A lone arginine stood among the acidic side chains of a helix on the target, the dehydratase medium subunit from Propionibacterium. This helix, which also exposed a small hydrophobic patch, joined part of a second helix to form the site for an antibody Fv. All structures and binding effects described here were computed, and only experiments could confirm them.

Target sequence: MRIVEQTRPTIGVGVGPGASAECIDLIRVGMEEEGVPGSVTRADAGDAAALAHGAALASRLGVGVGVDGRRVAVTTEKLDAARPYLVLDVDAGPERVRAMGADAARLVKRMPLIGIGGDRSGSSRNRGHQ

Starting Fv: VH: QVQLQQSGPRLVRPSQTLSLTCAISGDSITNSFHTWNWIRQSPSRGLEWLGYTIYESKWQNDYAVSVKSRITVNPDTSRNQFTLQLNSVTPEDTALYYCARSLGLPAIAYWGQGTLVTVSS VL: QSALTQPASVSGSPGQSITISCTGTSSDIGKDSAVSWYQQHPDKAPKVLLYYTSMRKSGVSSRFSGSKSGNTASLTISGLQAEDQADYHCSSRVDNYRLVFGGGTKLTVL

Computed backbone of the complex, before any changes:
Amino acid sequence: MRIVEQTRPTIGVGVGPGASAECIDLIRVGMEEEGVPGSVTRADAGDAAALAHGAALASRLGVGVGVDGRRVAVTTEKLDAARPYLVLDVDAGPERVRAMGADAARLVKRMPLIGIGGDRSGSSRNRGHQ
Amino acid sequence: QVQLQQSGPRLVRPSQTLSLTCAISGDSITNSFHTWNWIRQSPSRGLEWLGYTIYESKWQNDYAVSVKSRITVNPDTSRNQFTLQLNSVTPEDTALYYCARSLGLPAIAYWGQGTLVTVSS
Amino acid sequence: QSALTQPASVSGSPGQSITISCTGTSSDIGKDSAVSWYQQHPDKAPKVLLYYTSMRKSGVSSRFSGSKSGNTASLTISGLQAEDQADYHCSSRVDNYRLVFGGGTKLTVL
């Protein structure tokens, strides 16, 4: 018997202890503005990178976002769990946190990422491709 | 592309129950990113948030203190809609009623067309 | 019930800046940054301009800006235009996802 999925596939958003409600909401808005739905799962443990990778593996879109008390990570199911595609410290400000949500959606849509103009210390080239 | 279409009576007698329905297209009522809200507006009180339903692993509801004893908001997954039920209405409940979806949380971004409900004998 | 307090009306001339205040308590405006602003033209539903105090909804002009201090949030409209004539509402989160609204402000552009 085959079960037919009637809902749209979603980007996974893994939320760890200490993640702020504002940070999660800004990620939601970034994804909503780019038109790709997400699904939030709360976890008892894990840093942003691990949460993002777990969320990517569980996502039919193969993209995950992880949020802990300090950072947001965006990754794909095909990347190493320890080396997410994008990482941002939440202290970078609300506009950049929203952009991480938007960039998760843009990865799905194969569009140019907003984060290219971001903080050099948080550059995806330094974190996602060695 | 989310659209909210309201239906329900425009005249209700005092002491009766006001019932309105909001049909959703372009999104799912089980989308965990959004609250599904009822908000009303009157010239004397302005906008007044009444309550929401949201699916986060399970259905969760919350209501404004002013109407908590009289209000129910019910999701209907099979029809992709949600309803307002406000019991024991008085003329003070006369207002323009909106159903609405949040942006993320908490801002409200998508509104139905509005239903002007008059409560009078 | 805890309504947020806004001035009933404000006015300004084209090209000027105006500010609309929204005052609450430590349980709403003062609790966190979850304050939103809406523009409403006659016979239309409200349109969100700002959320989380100062974040602009996509497509909203940079002439609209927001801030807060203590229990008072502010919406500033710079370069006032005739189309800005409308009602303006603030809202704040209380607990969970519950909201309270201000009484609304009618902006007249002279």

Residues are numbered sequentially along each chain, not by an antibody scheme. Binder residues are marked heavy or light, and all others belong to the target.

In the starting model, the arginine, Arg28, formed a salt bridge with heavy Glu56, while Glu32 paired with heavy Arg101. Heavy Leu103 and light Tyr51 covered Val29, and light Met55 lay against Leu26, Pro94, Glu95 and Arg98. Each mutant was compared with the working design, the best one up to that point.

## Mutant 1: heavy 32 and 105

Heavy S32P+L105N was examined, and predicted binding was diminished. In CDR-H1, serine had grazed the region around Arg28, whereas proline rested on Pro37. In CDR-H3, leucine had lain against Asp25 and Arg28, whereas asparagine met Asp25 and Val29. The Fv shifted, separating heavy Leu103 from Val29 and breaking hydrogen bonds to Glu32 and Arg98. These losses may have outweighed new packing by heavy Phe33.

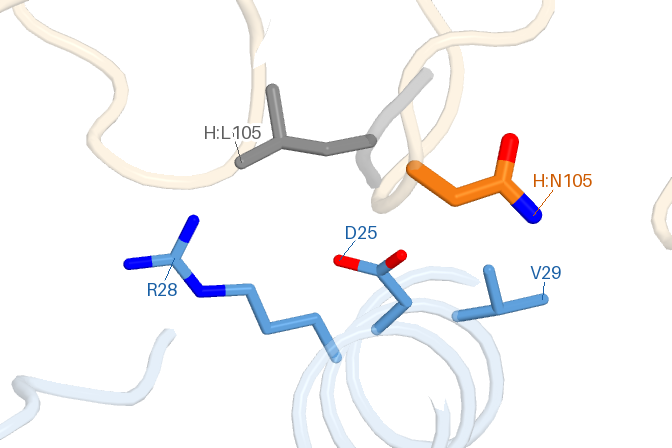
Heavy L105N is shown with the old side chain in gray, the new one in orange, and target Asp25, Arg28 and Val29 in blue. Only one of the repeated predictions is pictured each time, with dashes for its possible hydrogen bonds; only those that persist from model to model count as bonds in the text.

## Mutant 2: heavy 33 and light 51

For heavy F33I + light Y51L, computed binding worsened greatly. The phenylalanine had contacted Arg28, Met31, Gly38 and Ser39, and the framework tyrosine had covered Val29 while hydrogen-bonding to Arg98. The mutant could not be placed reliably on the target. Smaller aliphatic side chains probably could not substitute for the broad rings and the hydroxyl, although neither replacement was tested alone.

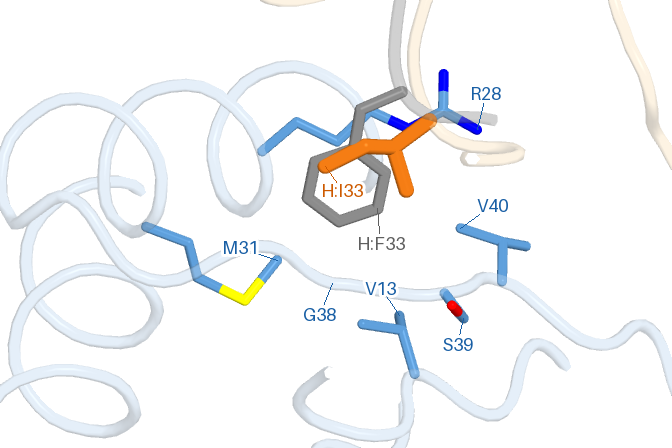
Heavy F33I is shown with target residues including Arg28, Met31, Gly38 and Ser39.

## Mutant 3: heavy 32 and 56, light 57

According to the model, heavy S32D + heavy E56Q + light K57R likely enhanced binding, and this mutant became the working design. Arg28 changed partners, losing its salt bridge to heavy position 56 in CDR-H2 and gaining one to heavy Asp32. In CDR-L2, lysine had only brushed Glu33, but arginine paired with Glu32 and Glu33, plausibly because its broad guanidinium group can span neighboring carboxylates. The Fv also shifted, bringing heavy Phe33 onto Asp25 and Val29. The gain could not be assigned to one replacement.

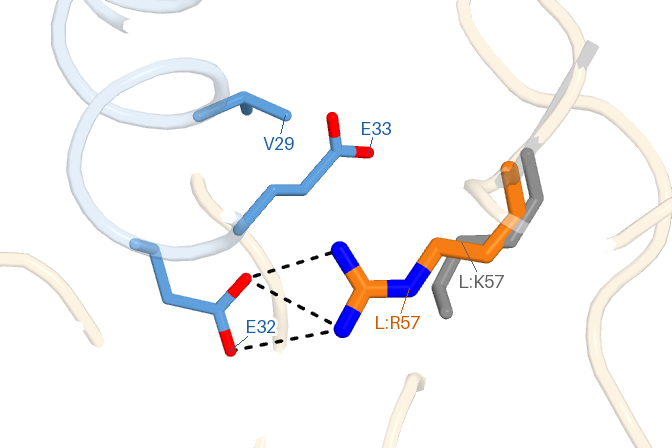
Light K57R is shown with target Val29, Glu32 and Glu33.

## Mutant 4: light 55

The binder bearing light M55L was predicted to perform much like the working design and was not adopted. Leucine preserved this CDR-L2 position's packing against Pro94, Glu95 and Arg98 but did not reach Leu26. The surface appeared to accept either hydrophobic side chain.

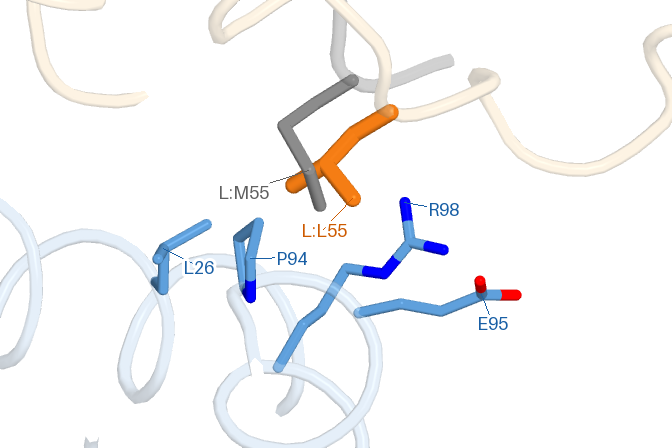
Light M55L is shown with target Leu26, Pro94, Glu95 and Arg98.

## Mutant 5: heavy 105 and 106

Heavy L105I+P106L was evaluated and helped predicted binding, so both replacements were carried forward. Isoleucine kept the former leucine's packing and backbone hydrogen bond with Asp25 while extending to Ala21 and Glu22. Next to it, proline had scarcely reached Asp25, whereas the new leucine lay against Asp25 and Leu26. Fuller coverage of the helix by CDR-H3 probably explained the gain. Nearby, light Tyr52 left Asp25 and gained Pro94, and light Arg93 formed a salt bridge with Glu22.

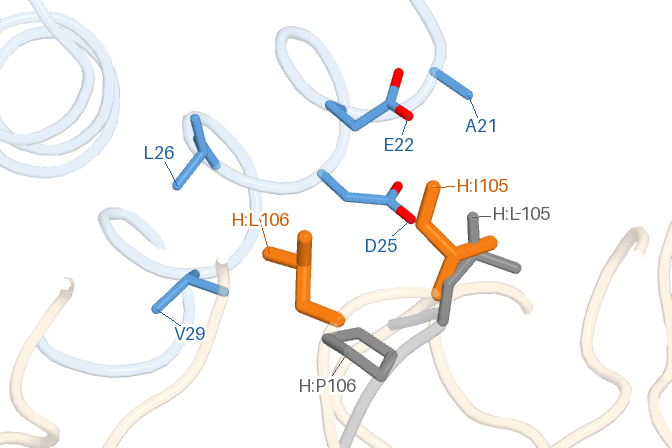
Heavy L105I+P106L is shown with target Ala21, Glu22, Asp25, Leu26 and Val29.

## Mutant 6: heavy 106

When heavy L106Q was examined, modelled binding was diminished, and leucine stayed. Glutamine made no lasting contact where leucine had covered Asp25 and Leu26, and neighboring heavy Ile105 lost its packing too. A polar amide seemed poorly suited to this partly hydrophobic surface, and the return of light Tyr52 to Asp25 did not compensate.

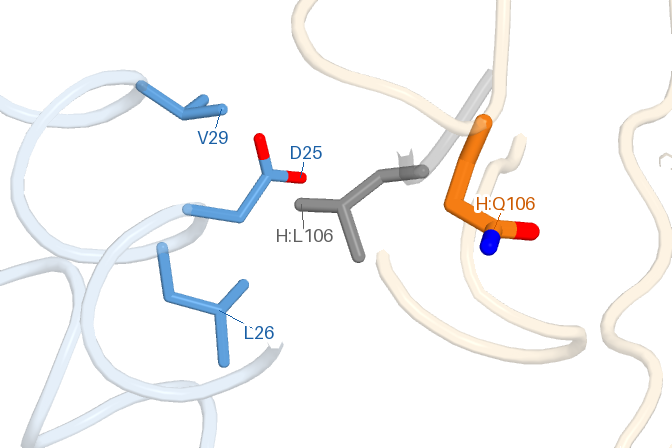
Heavy L106Q is shown with target Asp25, Leu26 and Val29.

## Mutant 7: light 93

With light R93N, predicted binding held about level, and the working design was unchanged. The shorter, neutral asparagine gave up the CDR-L3 salt bridge to Glu22, and heavy Ile105 lost its packing against Asp25. That ion pair apparently added little, as can happen when water competes for the charges.

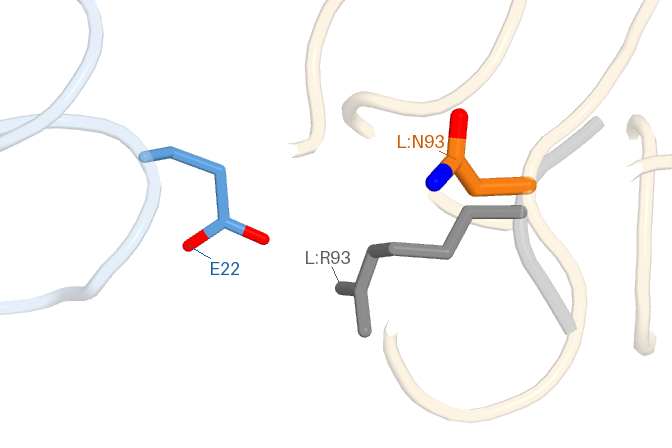
Light R93N is shown with target Glu22.

## Mutant 8: heavy 32 and 106, light 57

The model indicated that heavy D32E + heavy L106K + light R57K likely diminished binding by a large margin. Although heavy Glu32 and light Lys57 conserved charge, their respective salt bridges to Arg28 and to target Glu32 and Glu33 disappeared. Heavy Lys106 only skimmed Asp25, losing the leucine's packing, and the Fv moved. Side-chain shape appeared to matter beyond charge, but the individual costs were not separated.

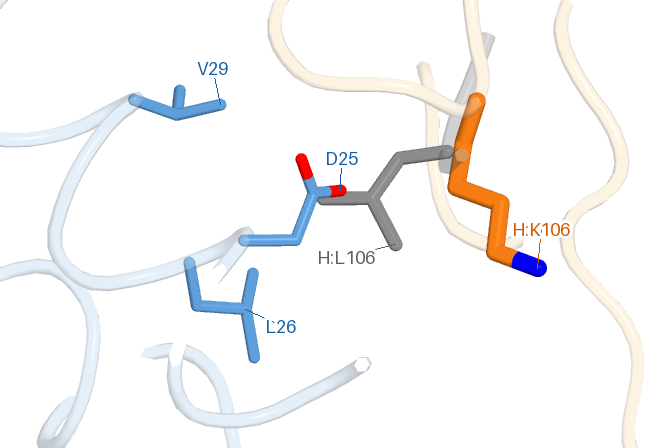
Heavy L106K is shown with target Asp25, Leu26 and Val29.

## Mutant 9: heavy 101 and light 55

The binder bearing heavy R101L + light M55K fell far short of the working design in the predictions. No dependable pose emerged, so the new contacts were unknown. Leucine could not reproduce the CDR-H3 salt bridge to Glu32, and lysine put a positive charge where methionine had lain against Pro94, Glu95 and Arg98. Either change, or both, could have been responsible.

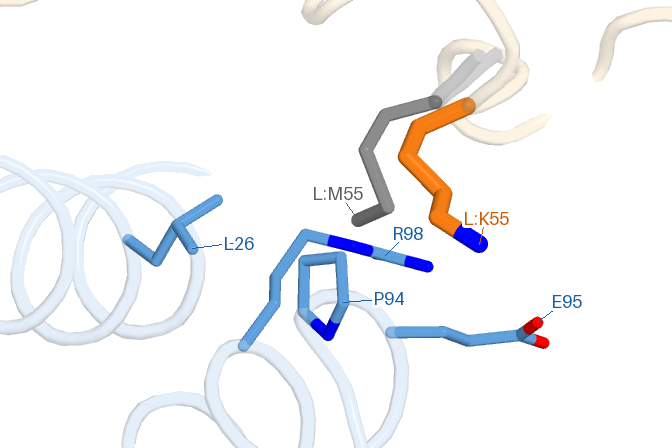
Light M55K is shown with target Leu26, Pro94, Glu95 and Arg98.

## Mutant 10: light 55 and 57

Light M55F+R57P was evaluated and severely hurt computed binding. Phenylalanine retained the methionine's contacts and added Leu26, but proline abolished the salt bridges to Glu32 and Glu33. Between them, light Arg56 lost its backbone hydrogen bond to Arg98. Proline's lack of charge and constrained backbone offered a plausible explanation, though a cost from the bulky ring could not be excluded.

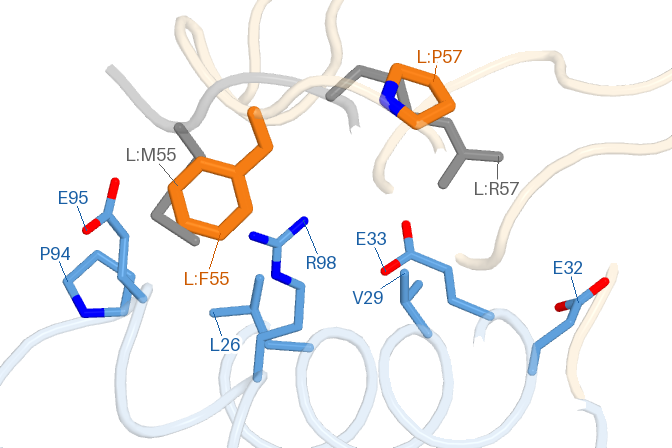
Light M55F+R57P is shown with target residues including Leu26, Glu32, Glu33 and Arg98.

## Mutant 11: heavy 32

Heavy D32Y was examined, and predicted binding was greatly diminished. Tyrosine exchanged the salt bridge with Arg28 for packing against Val40 and Arg42 and a hydrogen bond to the latter. Heavy Phe33 also came away from Asp25 and Val29. This single replacement suggested that a compact acid facing Arg28 was worth more than new contacts outside the helix.

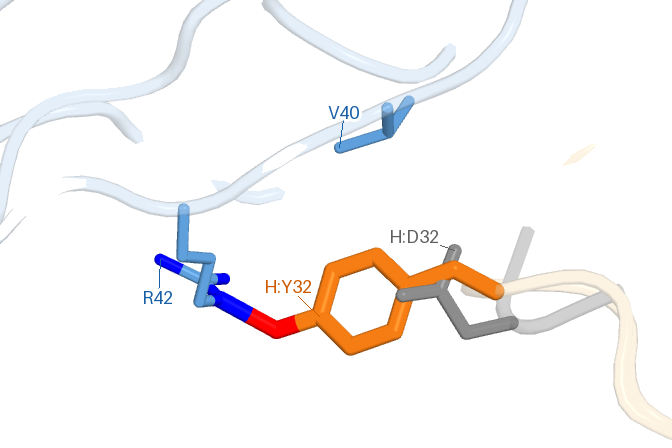
Heavy D32Y is shown with target Val40 and Arg42, with the old binder laid onto the new pose.

## Mutant 12: heavy 104 and 105

For heavy G104N+I105L, modelled binding worsened sharply. Asparagine packed against and hydrogen-bonded to Asp25, which glycine had hardly reached. Leucine, however, lost the isoleucine's hold on Ala21, Glu22 and Asp25, including the backbone hydrogen bond, and heavy Leu106 lost its packing. Leucine had made that bond in an earlier design, so removing the flexible glycine may have contributed by reshaping the loop.

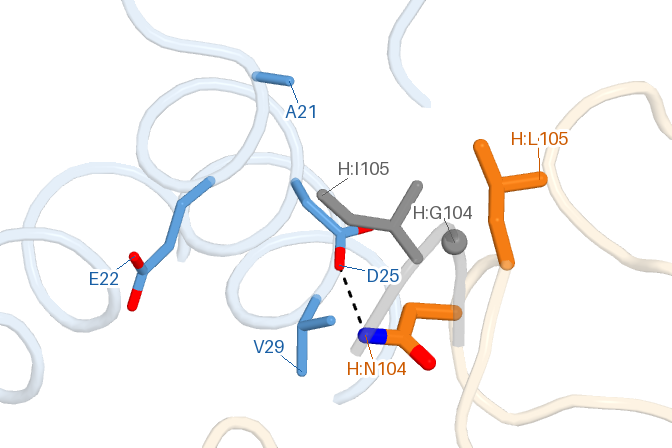
Heavy G104N+I105L is shown with target Ala21, Glu22, Asp25 and Val29.

## Mutant 13: light 33, 55 and 95

By the model's estimate, light S33N+M55L+D95E likely had little effect on binding, and it was not retained. Light positions 33 in CDR-L1 and 95 in CDR-L3 had no persistent target contact before or after. Leucine matched the methionine's packing against Pro94, Glu95 and Arg98, and light Ser58 gained a backbone hydrogen bond to Glu33 without evident benefit.

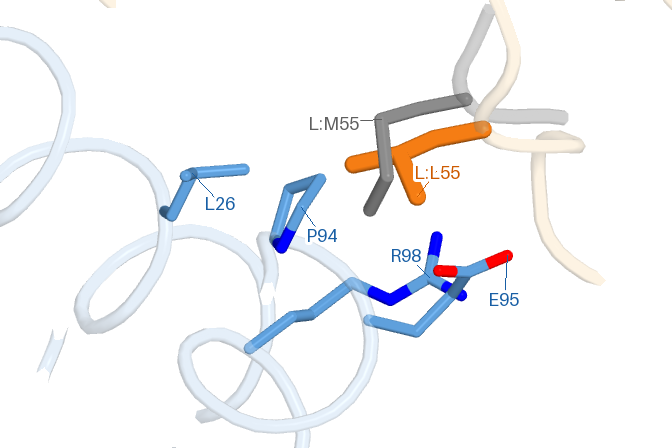
Light M55L is shown beside target Leu26, Pro94, Glu95 and Arg98.

## Mutant 14: light 55

The binder bearing light M55L alone was predicted to outperform the working design and replaced it. Leucine again contacted Pro94, Glu95 and Arg98, while light Tyr51 regained Val29 and the light Ser58 backbone bonded to Glu33. Unlike in mutant 4, CDR-H3 had been altered and methionine no longer had a Leu26 contact to lose. Because the replacement's own contacts did not explain the gain, and mutants 4 and 13 had been neutral, the benefit probably depended on context.

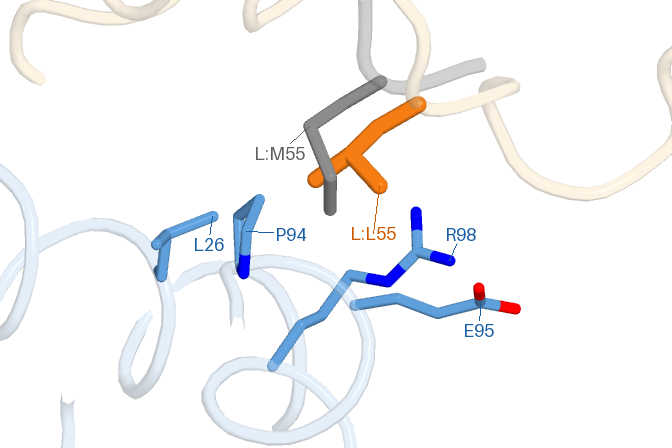
Light M55L is shown among target Leu26, Pro94, Glu95 and Arg98.

## Mutant 15: heavy 34 and light 96

Heavy H34S + light N96G was evaluated and neither clearly helped nor hurt predicted binding, so it was set aside. These CDR-H1 and CDR-L3 positions lacked stable target contacts in both designs, which may explain why smaller residues were tolerated.

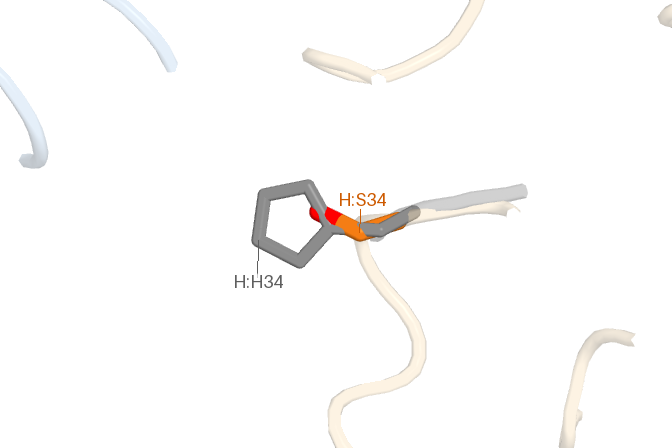
Heavy H34S is shown, with no target residue close enough to draw.

## Mutant 16: heavy 109

When heavy A109H was examined, computed binding was strongly diminished. Neither alanine nor histidine at this CDR-H3 position steadily touched the target. Nevertheless, light Arg57 lost its salt bridges to Glu32 and Glu33, and light Ser58 lost its backbone bond to Glu33. The larger ring may have acted indirectly by disturbing the fit between CDR-H3 and the light chain.

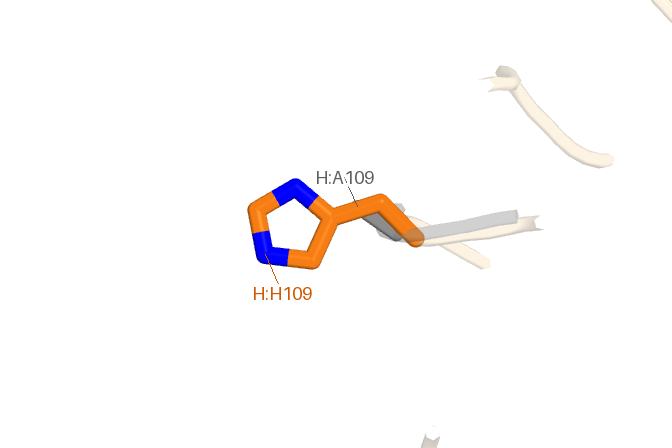
Heavy A109H is shown, with no target residue near enough to appear.

## Mutant 17: heavy 29 and 109

With heavy I29V+A109H, predicted binding worsened, and the working design stood. Neither position engaged the target before or after, yet light Arg57 again lost Glu32 and Glu33, supporting an indirect effect of histidine. The contacts did not explain why the decline was milder with the CDR-H1 valine present.

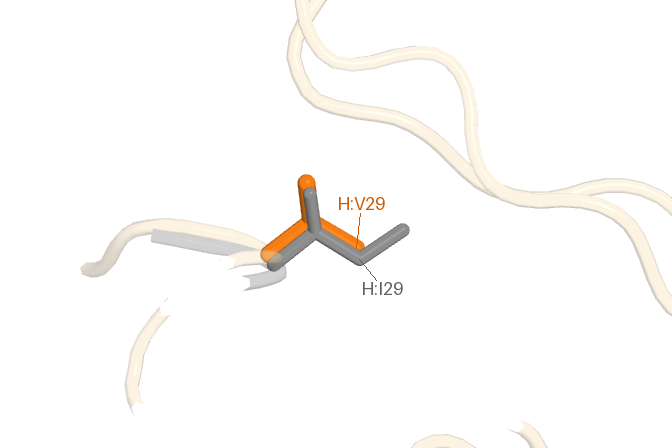
Heavy I29V is shown, with no target residue within drawing range.

## What the predictions favored

Mutant 14 was the best design overall, with a confidently modelled interface and far better predicted binding than the start. It carried heavy S32D+E56Q+L105I+P106L and light M55L+K57R.

Final Fv: VH: QVQLQQSGPRLVRPSQTLSLTCAISGDSITNDFHTWNWIRQSPSRGLEWLGYTIYQSKWQNDYAVSVKSRITVNPDTSRNQFTLQLNSVTPEDTALYYCARSLGILAIAYWGQGTLVTVSS VL: QSALTQPASVSGSPGQSITISCTGTSSDIGKDSAVSWYQQHPDKAPKVLLYYTSLRRSGVSSRFSGSKSGNTASLTISGLQAEDQADYHCSSRVDNYRLVFGGGTKLTVL

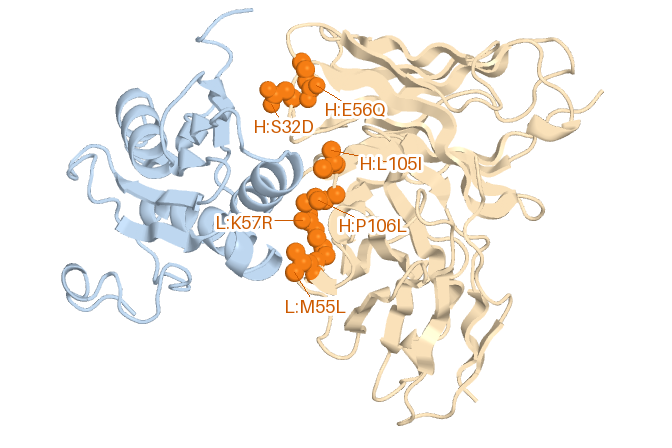
The final complex is shown with the target in pale blue, the binder in pale orange, and side chains that differ from the start as orange spheres.

The predictions favored well-placed charges around a hydrophobic center. The preferred charges were a short acid at heavy 32 for Arg28, arginine at light 57 for Glu32 and Glu33, and arginine at heavy 101 for Glu32. Between them, aromatic heavy Phe33 and light Tyr51 joined aliphatic heavy Leu103, Ile105 and Leu106 in covering the helix, while a medium-sized hydrophobic residue at light 55 met Pro94, Glu95 and Arg98. Single replacements supported heavy Asp32 and heavy Leu106 most directly, whereas most other preferences rested on combined changes or contacts alone. The salt bridge from light Arg93 appeared dispensable.

The predictions argued against polar residues at heavy 106, bulk at heavy 32 or 109 and, less certainly, loss of heavy Gly104 or proline at light 57. Neither conserving a charge nor adding a contact was enough when the existing salt bridges or CDR-H3 packing were disrupted.